The starting design is a 69-residue minibinder of three helices, set against a YlbF family regulator from an Anaerolineae bacterium.

Target sequence: MELTPEIKTAALDLVEAMKQDATIRRFLAAKEAVENDPQVSALETQLIELYQNLIARQQQGERLSEEEIQAFNSLRYQLRVHPLIAQRENALAQIKPYLAQISDEISYALGIDYTTLADAQCSGGCA

Starting design: FIFDYEDFYKRMAEIAKKMSGSKYAKPAIKLIEYIAEYLEENIDPNSENYEEEVADYLDKVLDFIFKAL

Folding the sequences together gives this model.
Amino acid sequence: MELTPEIKTAALDLVEAMKQDATIRRFLAAKEAVENDPQVSALETQLIELYQNLIARQQQGERLSEEEIQAFNSLRYQLRVHPLIAQRENALAQIKPYLAQISDEISYALGIDYTTLADAQCSGGCA
Amino acid sequence: FIFDYEDFYKRMAEIAKKMSGSKYAKPAIKLIEYIAEYLEENIDPNSENYEEEVADYLDKVLDFIFKAL
């Protein structure tokens, strides 16, 4: 299923309205700061690639070594405490209520059990 | 799932009231209207997978929004 042009246009209009909000703009600035830092962005790319590799091997039944798991956790910790990453993640947490509200309003308007929809939107670990 | 147009418009009016004064309200309502039109036209409400198909489509819409931010 593909998004229709009408849906894409309405979604982009919504995004432009969101970008006028100071909290959204703070997140966008923090996101850009990460993207423009070559060291941080390279480390984040490394973490994503390592994660994808480990998950694929585990799904194929491979046992991951303690050394591999420890290397992943070390890189993850290094990024999690990085000031630019922490700033982005804090700003993201502040906009999550707006994103959840959009999902909830869609579910309500359509008459859908939003408990089921909330599981698809990452409700258990995200708040 | 039986789509009732009168009930839909009542729910849309409630959403507009909740979002009144928000700069998001007008585009959000339009987005919801277009999503509802697509789902009514393209997903069989009697399908065994109806809720999964709707959720998958909504995930695509939300993903598009996040990527456009």

The binder's first helix lies along target E105, Y108 and A109. Its second and third helices cover the target's N-terminal stretch, from M1 to M18, and reach across to target I106 and L110. Every structure and outcome described here is computed, not measured.

The first mutant combines R11→F and F66→G. Binder R11 rests against target Y108 and A109 and hydrogen-bonds to the Y108 backbone, while F66 touches target L99. Compared with the starting design, the pair produces looser predicted binding. Neither new residue holds a steady contact, and binder E14 loses its hydrogen bond to target Y108. Lost contacts at either site could be responsible.

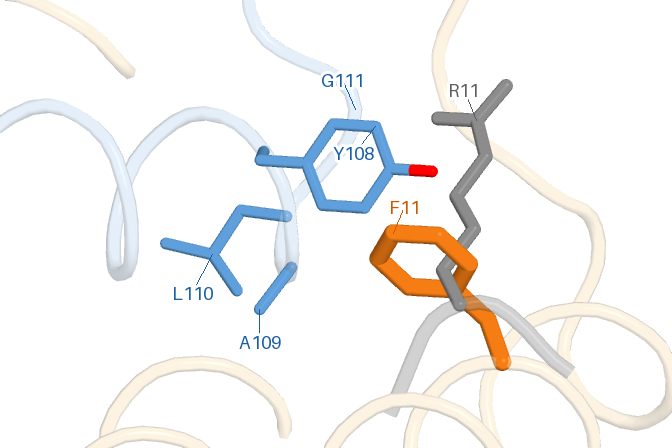
R11→F near target Y108 and A109, with the old side chain gray, the new one orange and target residues blue. Dashes in these pictures mark polar contacts in a single prediction; the discussion ignores those that don't recur across predictions.

F8→M and I15→N alter the first helix, where F8 touches target A109 and I15 spans target E105, Y108 and A109. The modelled interaction keeps the strength of the starting design. M8 only grazes the target and N15 retains just Y108, suggesting that this helix can spare some nonpolar contact. The replacements are not kept.

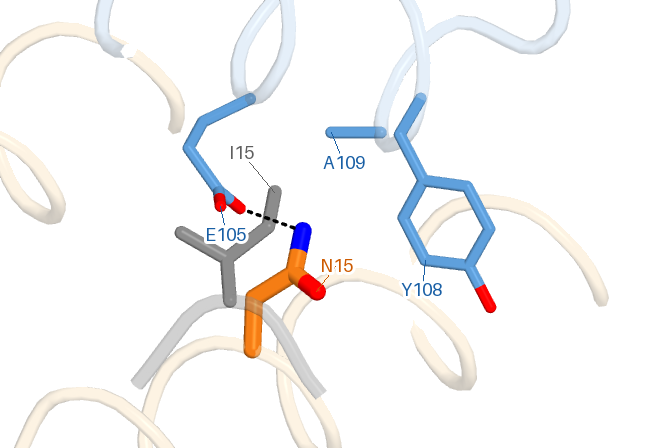
I15→N beside target E105, Y108 and A109.

Another mutant carries L39→S, D59→N and F64→G. Binder L39 touches target L110, D59 has no steady partner, and F64 sits among target L3, K8, A11 and L12. The set reads as a loss for predicted binding. N59 reaches target Y114, but S39 and G64 lose their contacts. Stripping away large hydrophobic side chains probably costs more than the new contact returns.

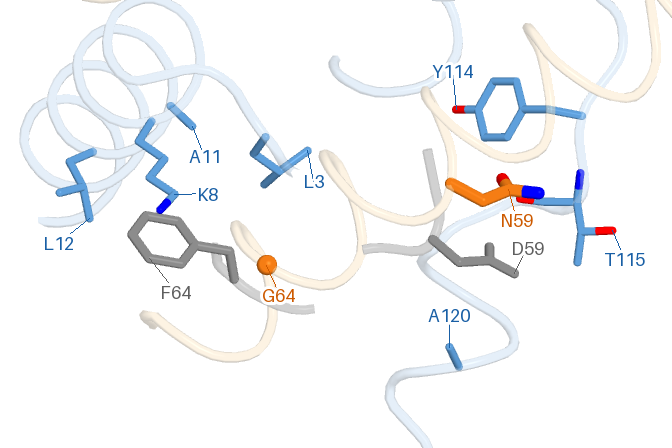
F64→G and D59→N, with target L3, K8, A11, L12 and Y114.

F8→N, E14→L and A68→S replace binder residues that meet target A109, Y108 and V15, respectively. Against the starting design, they give equivalent computed binding and are set aside. The binder shifts its pose, with N8 and L14 free of the target and S68 still on V15. The hydrogen bond from binder E14 appears dispensable, though the shift clouds the comparison.

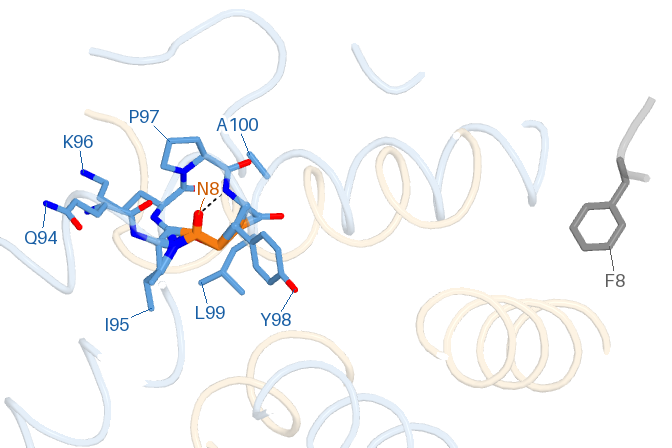
F8→N, with the old binder laid onto the new pose and target residues Q94 to A100 drawn.

K60→M and L62→M both fall in the third helix, where K60 touches target M1 and L62 just brushes target S103. The predicted interaction gains strength over the starting design. M60 extends across target M1, E2 and L3, and M62 settles against S103. Flexible, uncharged methionine plausibly fits these surfaces more closely, though the credit cannot be divided. This mutant becomes the working design.

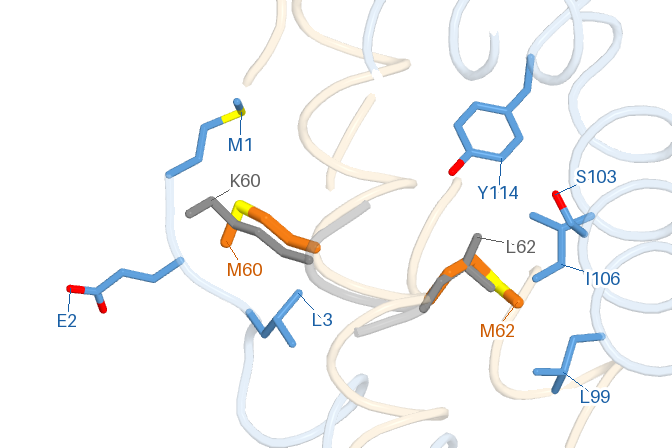
L62→M and K60→M, with target M1, E2, L3 and S103.

Y24→W and A55→V each add bulk. Binder Y24 lies against target L14 and Y98, and A55 against target Y114 and L117. In the prediction, the pair is a non-event for binding, and the working design stands. W24 trades Y98 for target Q101 and I102, while V55 adds target A118 and Q121. Touching more residues does not necessarily mean fitting better.

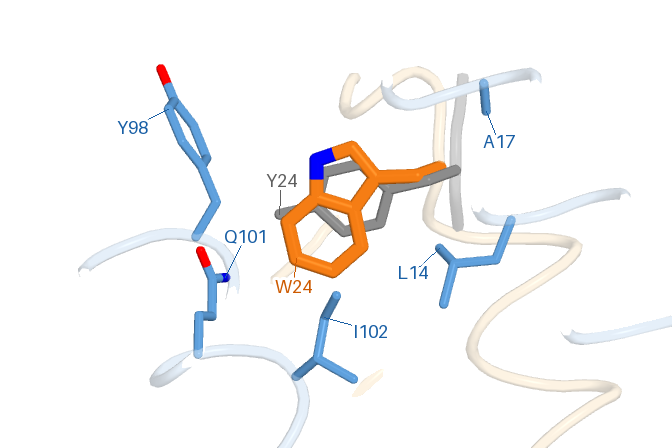
Y24→W among target L14, Y98, Q101 and I102.

K18→R, Y24→F and D56→M come together. Binder K18 forms a salt bridge with target E105, Y24 meets target L14 and Y98, and D56 skims target M1 and Q121. Relative to the working design, they produce tighter predicted binding, and all are carried forward. R18 preserves the salt bridge, F24 lies against target L14, A17 and M18, and M56 still only skims M1. A ring without a hydroxyl may suit that nonpolar patch, but its contribution is not isolated.

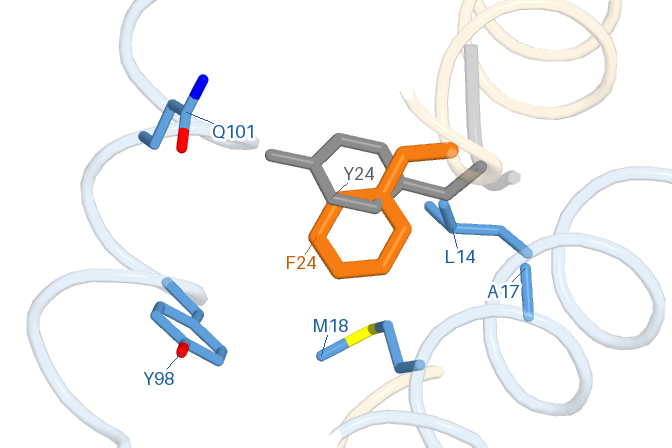
Y24→F beside target L14, A17, M18 and Y98.

The next replacements are A36→S and Y57→W. Binder A36 is in faint contact with target L110. Y57 nestles among target M1, E2, L3 and I7 and hydrogen-bonds to the E2 backbone. The modelled interaction loses a great deal of strength against the working design. S36 sits much as alanine did, whereas W57 keeps the hydrophobic neighbours but loses E2 and the hydrogen bond. Position 57 is the likelier cause, since tryptophan is bulkier and cannot put a donor where tyrosine holds its hydroxyl.

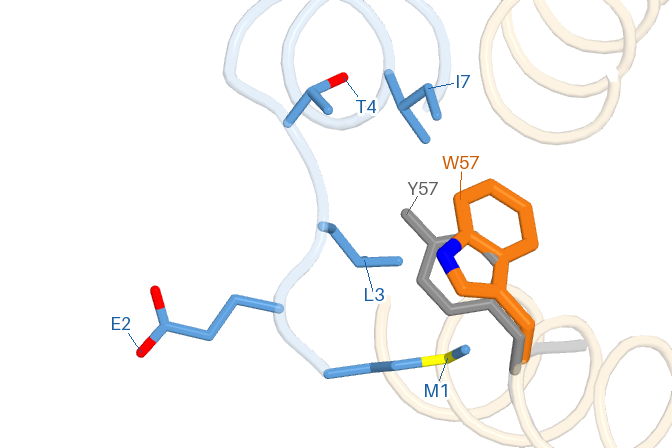
Y57→W against target M1, E2, L3 and I7.

A28→L and L58→I change aliphatic side chains. Binder A28 scarcely reaches target L14, while L58 contacts target I106, L110 and Y114, with a backbone hydrogen bond to Y114. The pair amounts to a gain for predicted binding and enters the working design. L28 bridges target L14, E105 and I106, probably filling space that alanine left empty. I58 gives up the hydrogen bond but adds target I112, so either replacement may contribute.

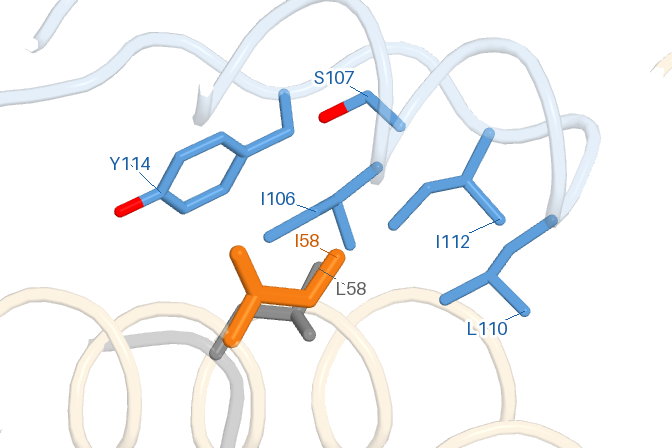
L58→I among target I106, L110, I112 and Y114.

E14→M and Y34→S remove, respectively, a hydrogen bond to target Y108 and a ring lying over target E6, I7 and A10. The mutant gives computed binding equivalent to the working design and is not adopted. M14 hardly meets Y108, and S34 retains only I7. Both original side chains seem to matter less than their contacts suggest.

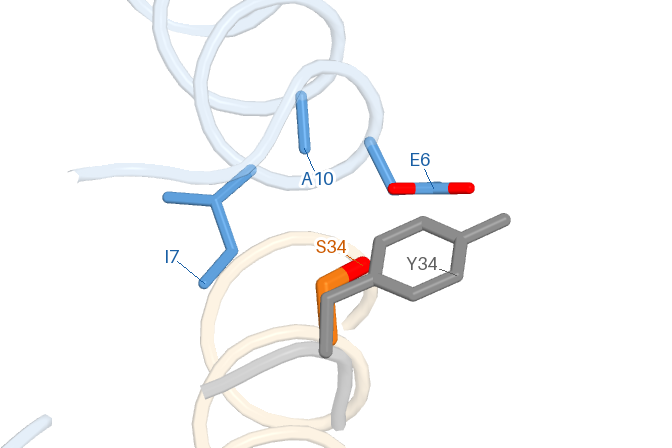
Y34→S beside target E6, I7 and A10.

F24→Y is paired with F66→P. Binder F24 now touches target L14, A17, M18 and Y98, and F66 touches target L92 and L99. The predicted interaction weakens against the working design. Y24 loses L14, and P66 keeps only a slight hold on L99. Proline also lacks the amide hydrogen that a helix uses, so the loss need not come from the restored hydroxyl.

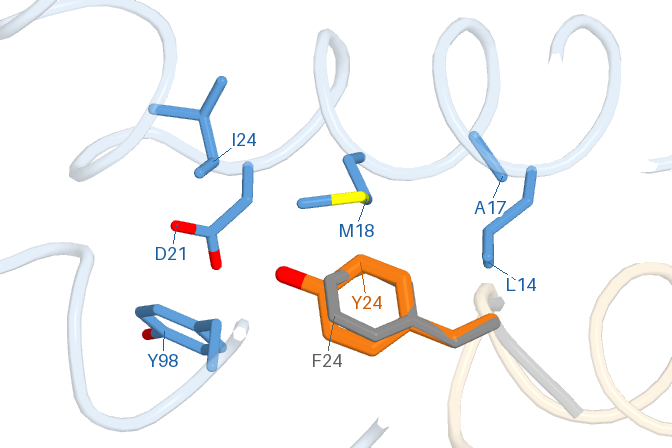
F24→Y near target L14, A17, M18 and Y98.

L28→D and Y34→K introduce charges where the binder meets, respectively, target L14, E105 and I106, and target E6, I7 and A10. The model counts this as a loss for binding. D28 gives up leucine's packing and puts a negative charge near target E105, while K34 makes only glancing contact. Since serine is tolerated at 34, repulsion and lost packing at 28 are the likelier explanation.

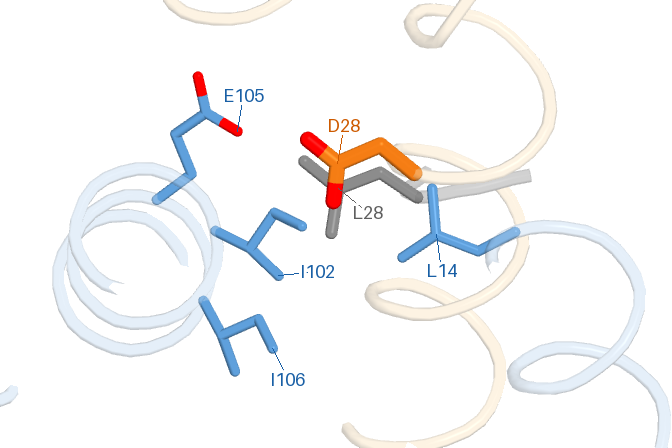
L28→D beside target L14, E105 and I106.

A further mutant combines P27→L, Y34→R and M62→W. Binder P27 contacts target D13 and L14, Y34 covers target E6, I7 and A10, and M62 meets target L99, I102 and S103. Together they produce looser predicted binding than the working design. L27 and W62 keep the same partners, R34 largely lets go, and the first helix loses some contact with target Y108 and A109. The contacts do not single out a cause.

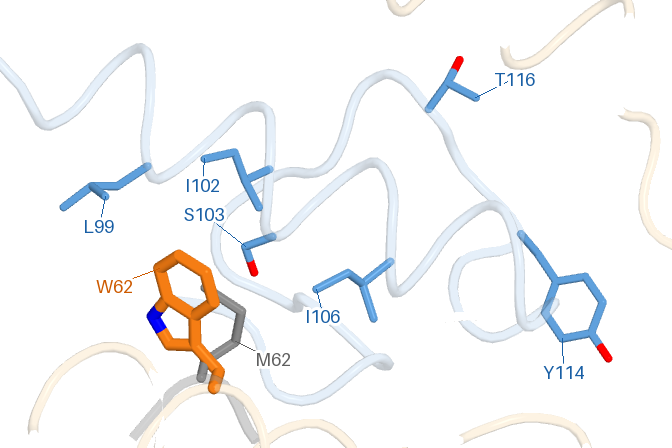
M62→W against target L99, I102 and S103.

K23→Y changes a binder loop residue that brushes target A17 and Q20, and Y57→K changes the ring that hydrogen-bonds to the target E2 backbone. The computed interaction loses strength against the working design. Y23 gains firmer contact with Q20, but K57 only grazes target E2 and L3 and makes no hydrogen bond. As with tryptophan, losing tyrosine's combination of packing and polar anchoring probably explains the decline.

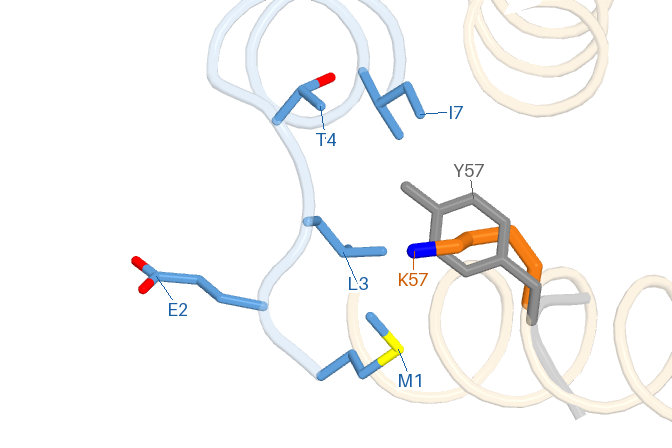
Y57→K near target M1, E2, L3 and I7.

I32→M and Y38→F lie in the second helix, where I32 touches target I106 and A109, and Y38 touches target T4. The pair is a setback for predicted binding. F38 adds target M1, but M32 loses A109, and binder L28 and Y57 slip from target E105 and E2, respectively. Branched isoleucine may brace this region better, although the contact changes are too small to settle the matter.

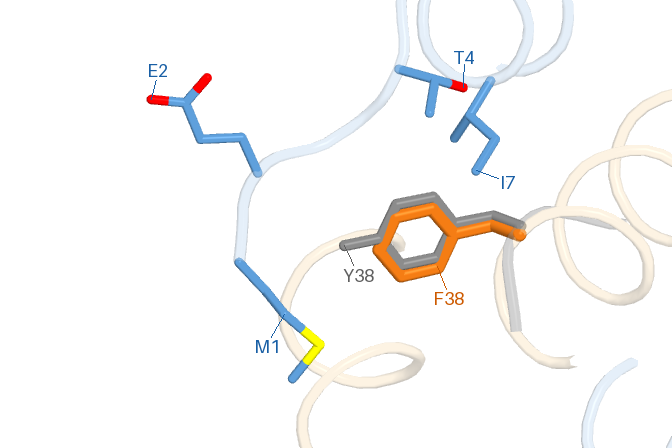
Y38→F beside target M1 and T4.

R11→A, Y38→R and F64→M replace binder residues touching, in turn, target Y108 and A109, target T4, and target L3, K8, A11 and L12. Compared with the working design, they yield looser modelled binding. A11 and M64 in the binder keep their partners, and R38 adds target M1, I7 and a hydrogen bond to the E2 backbone. The contacts alone do not explain the loss, though smaller side chains may fill the same sites less completely.

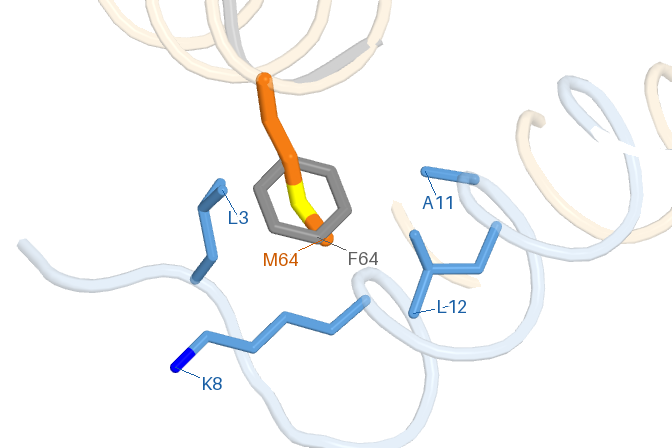
F64→M among target L3, K8, A11 and L12.

The best design is the working design carrying K18→R, Y24→F, A28→L, D56→M, L58→I, K60→M and L62→M. It is predicted to bind far better than the start, with a confidently modelled interface.

Final design: FIFDYEDFYKRMAEIAKRMSGSKFAKPLIKLIEYIAEYLEENIDPNSENYEEEVAMYIDMVMDFIFKAL

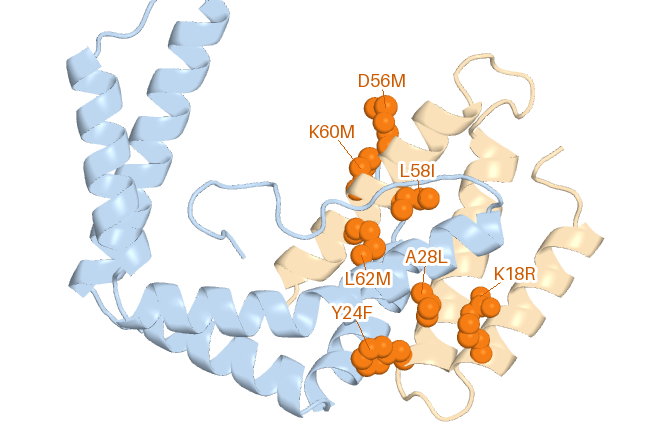
The whole final complex, with the target pale blue, the binder pale orange and side chains that differ from the start as orange spheres.

The predictions favor close hydrophobic packing along the binder's second and third helices, usually on evidence from grouped replacements. At the target's N-terminus, they favor binder Y57 hydrogen-bonded to the E2 backbone, flanked by M60 and the large ring of F64. Across target L14, M18 and I106, they favor phenylalanine at binder position 24 and aliphatic side chains at 28 and 32. Binder I58, M62 and F66 cover the target surface from L92 to Y114, and a positive residue at binder position 18 pairs with target E105.

Binder positions 8, 14, 15 and 34 appear more forgiving. The predictions argue against replacing Y57, placing an acid at 28 near target E105, reducing F64, or putting glycine or proline at 66. Every mutant that replaces binder R11 or Y38 also fares worse, so both are best left in place.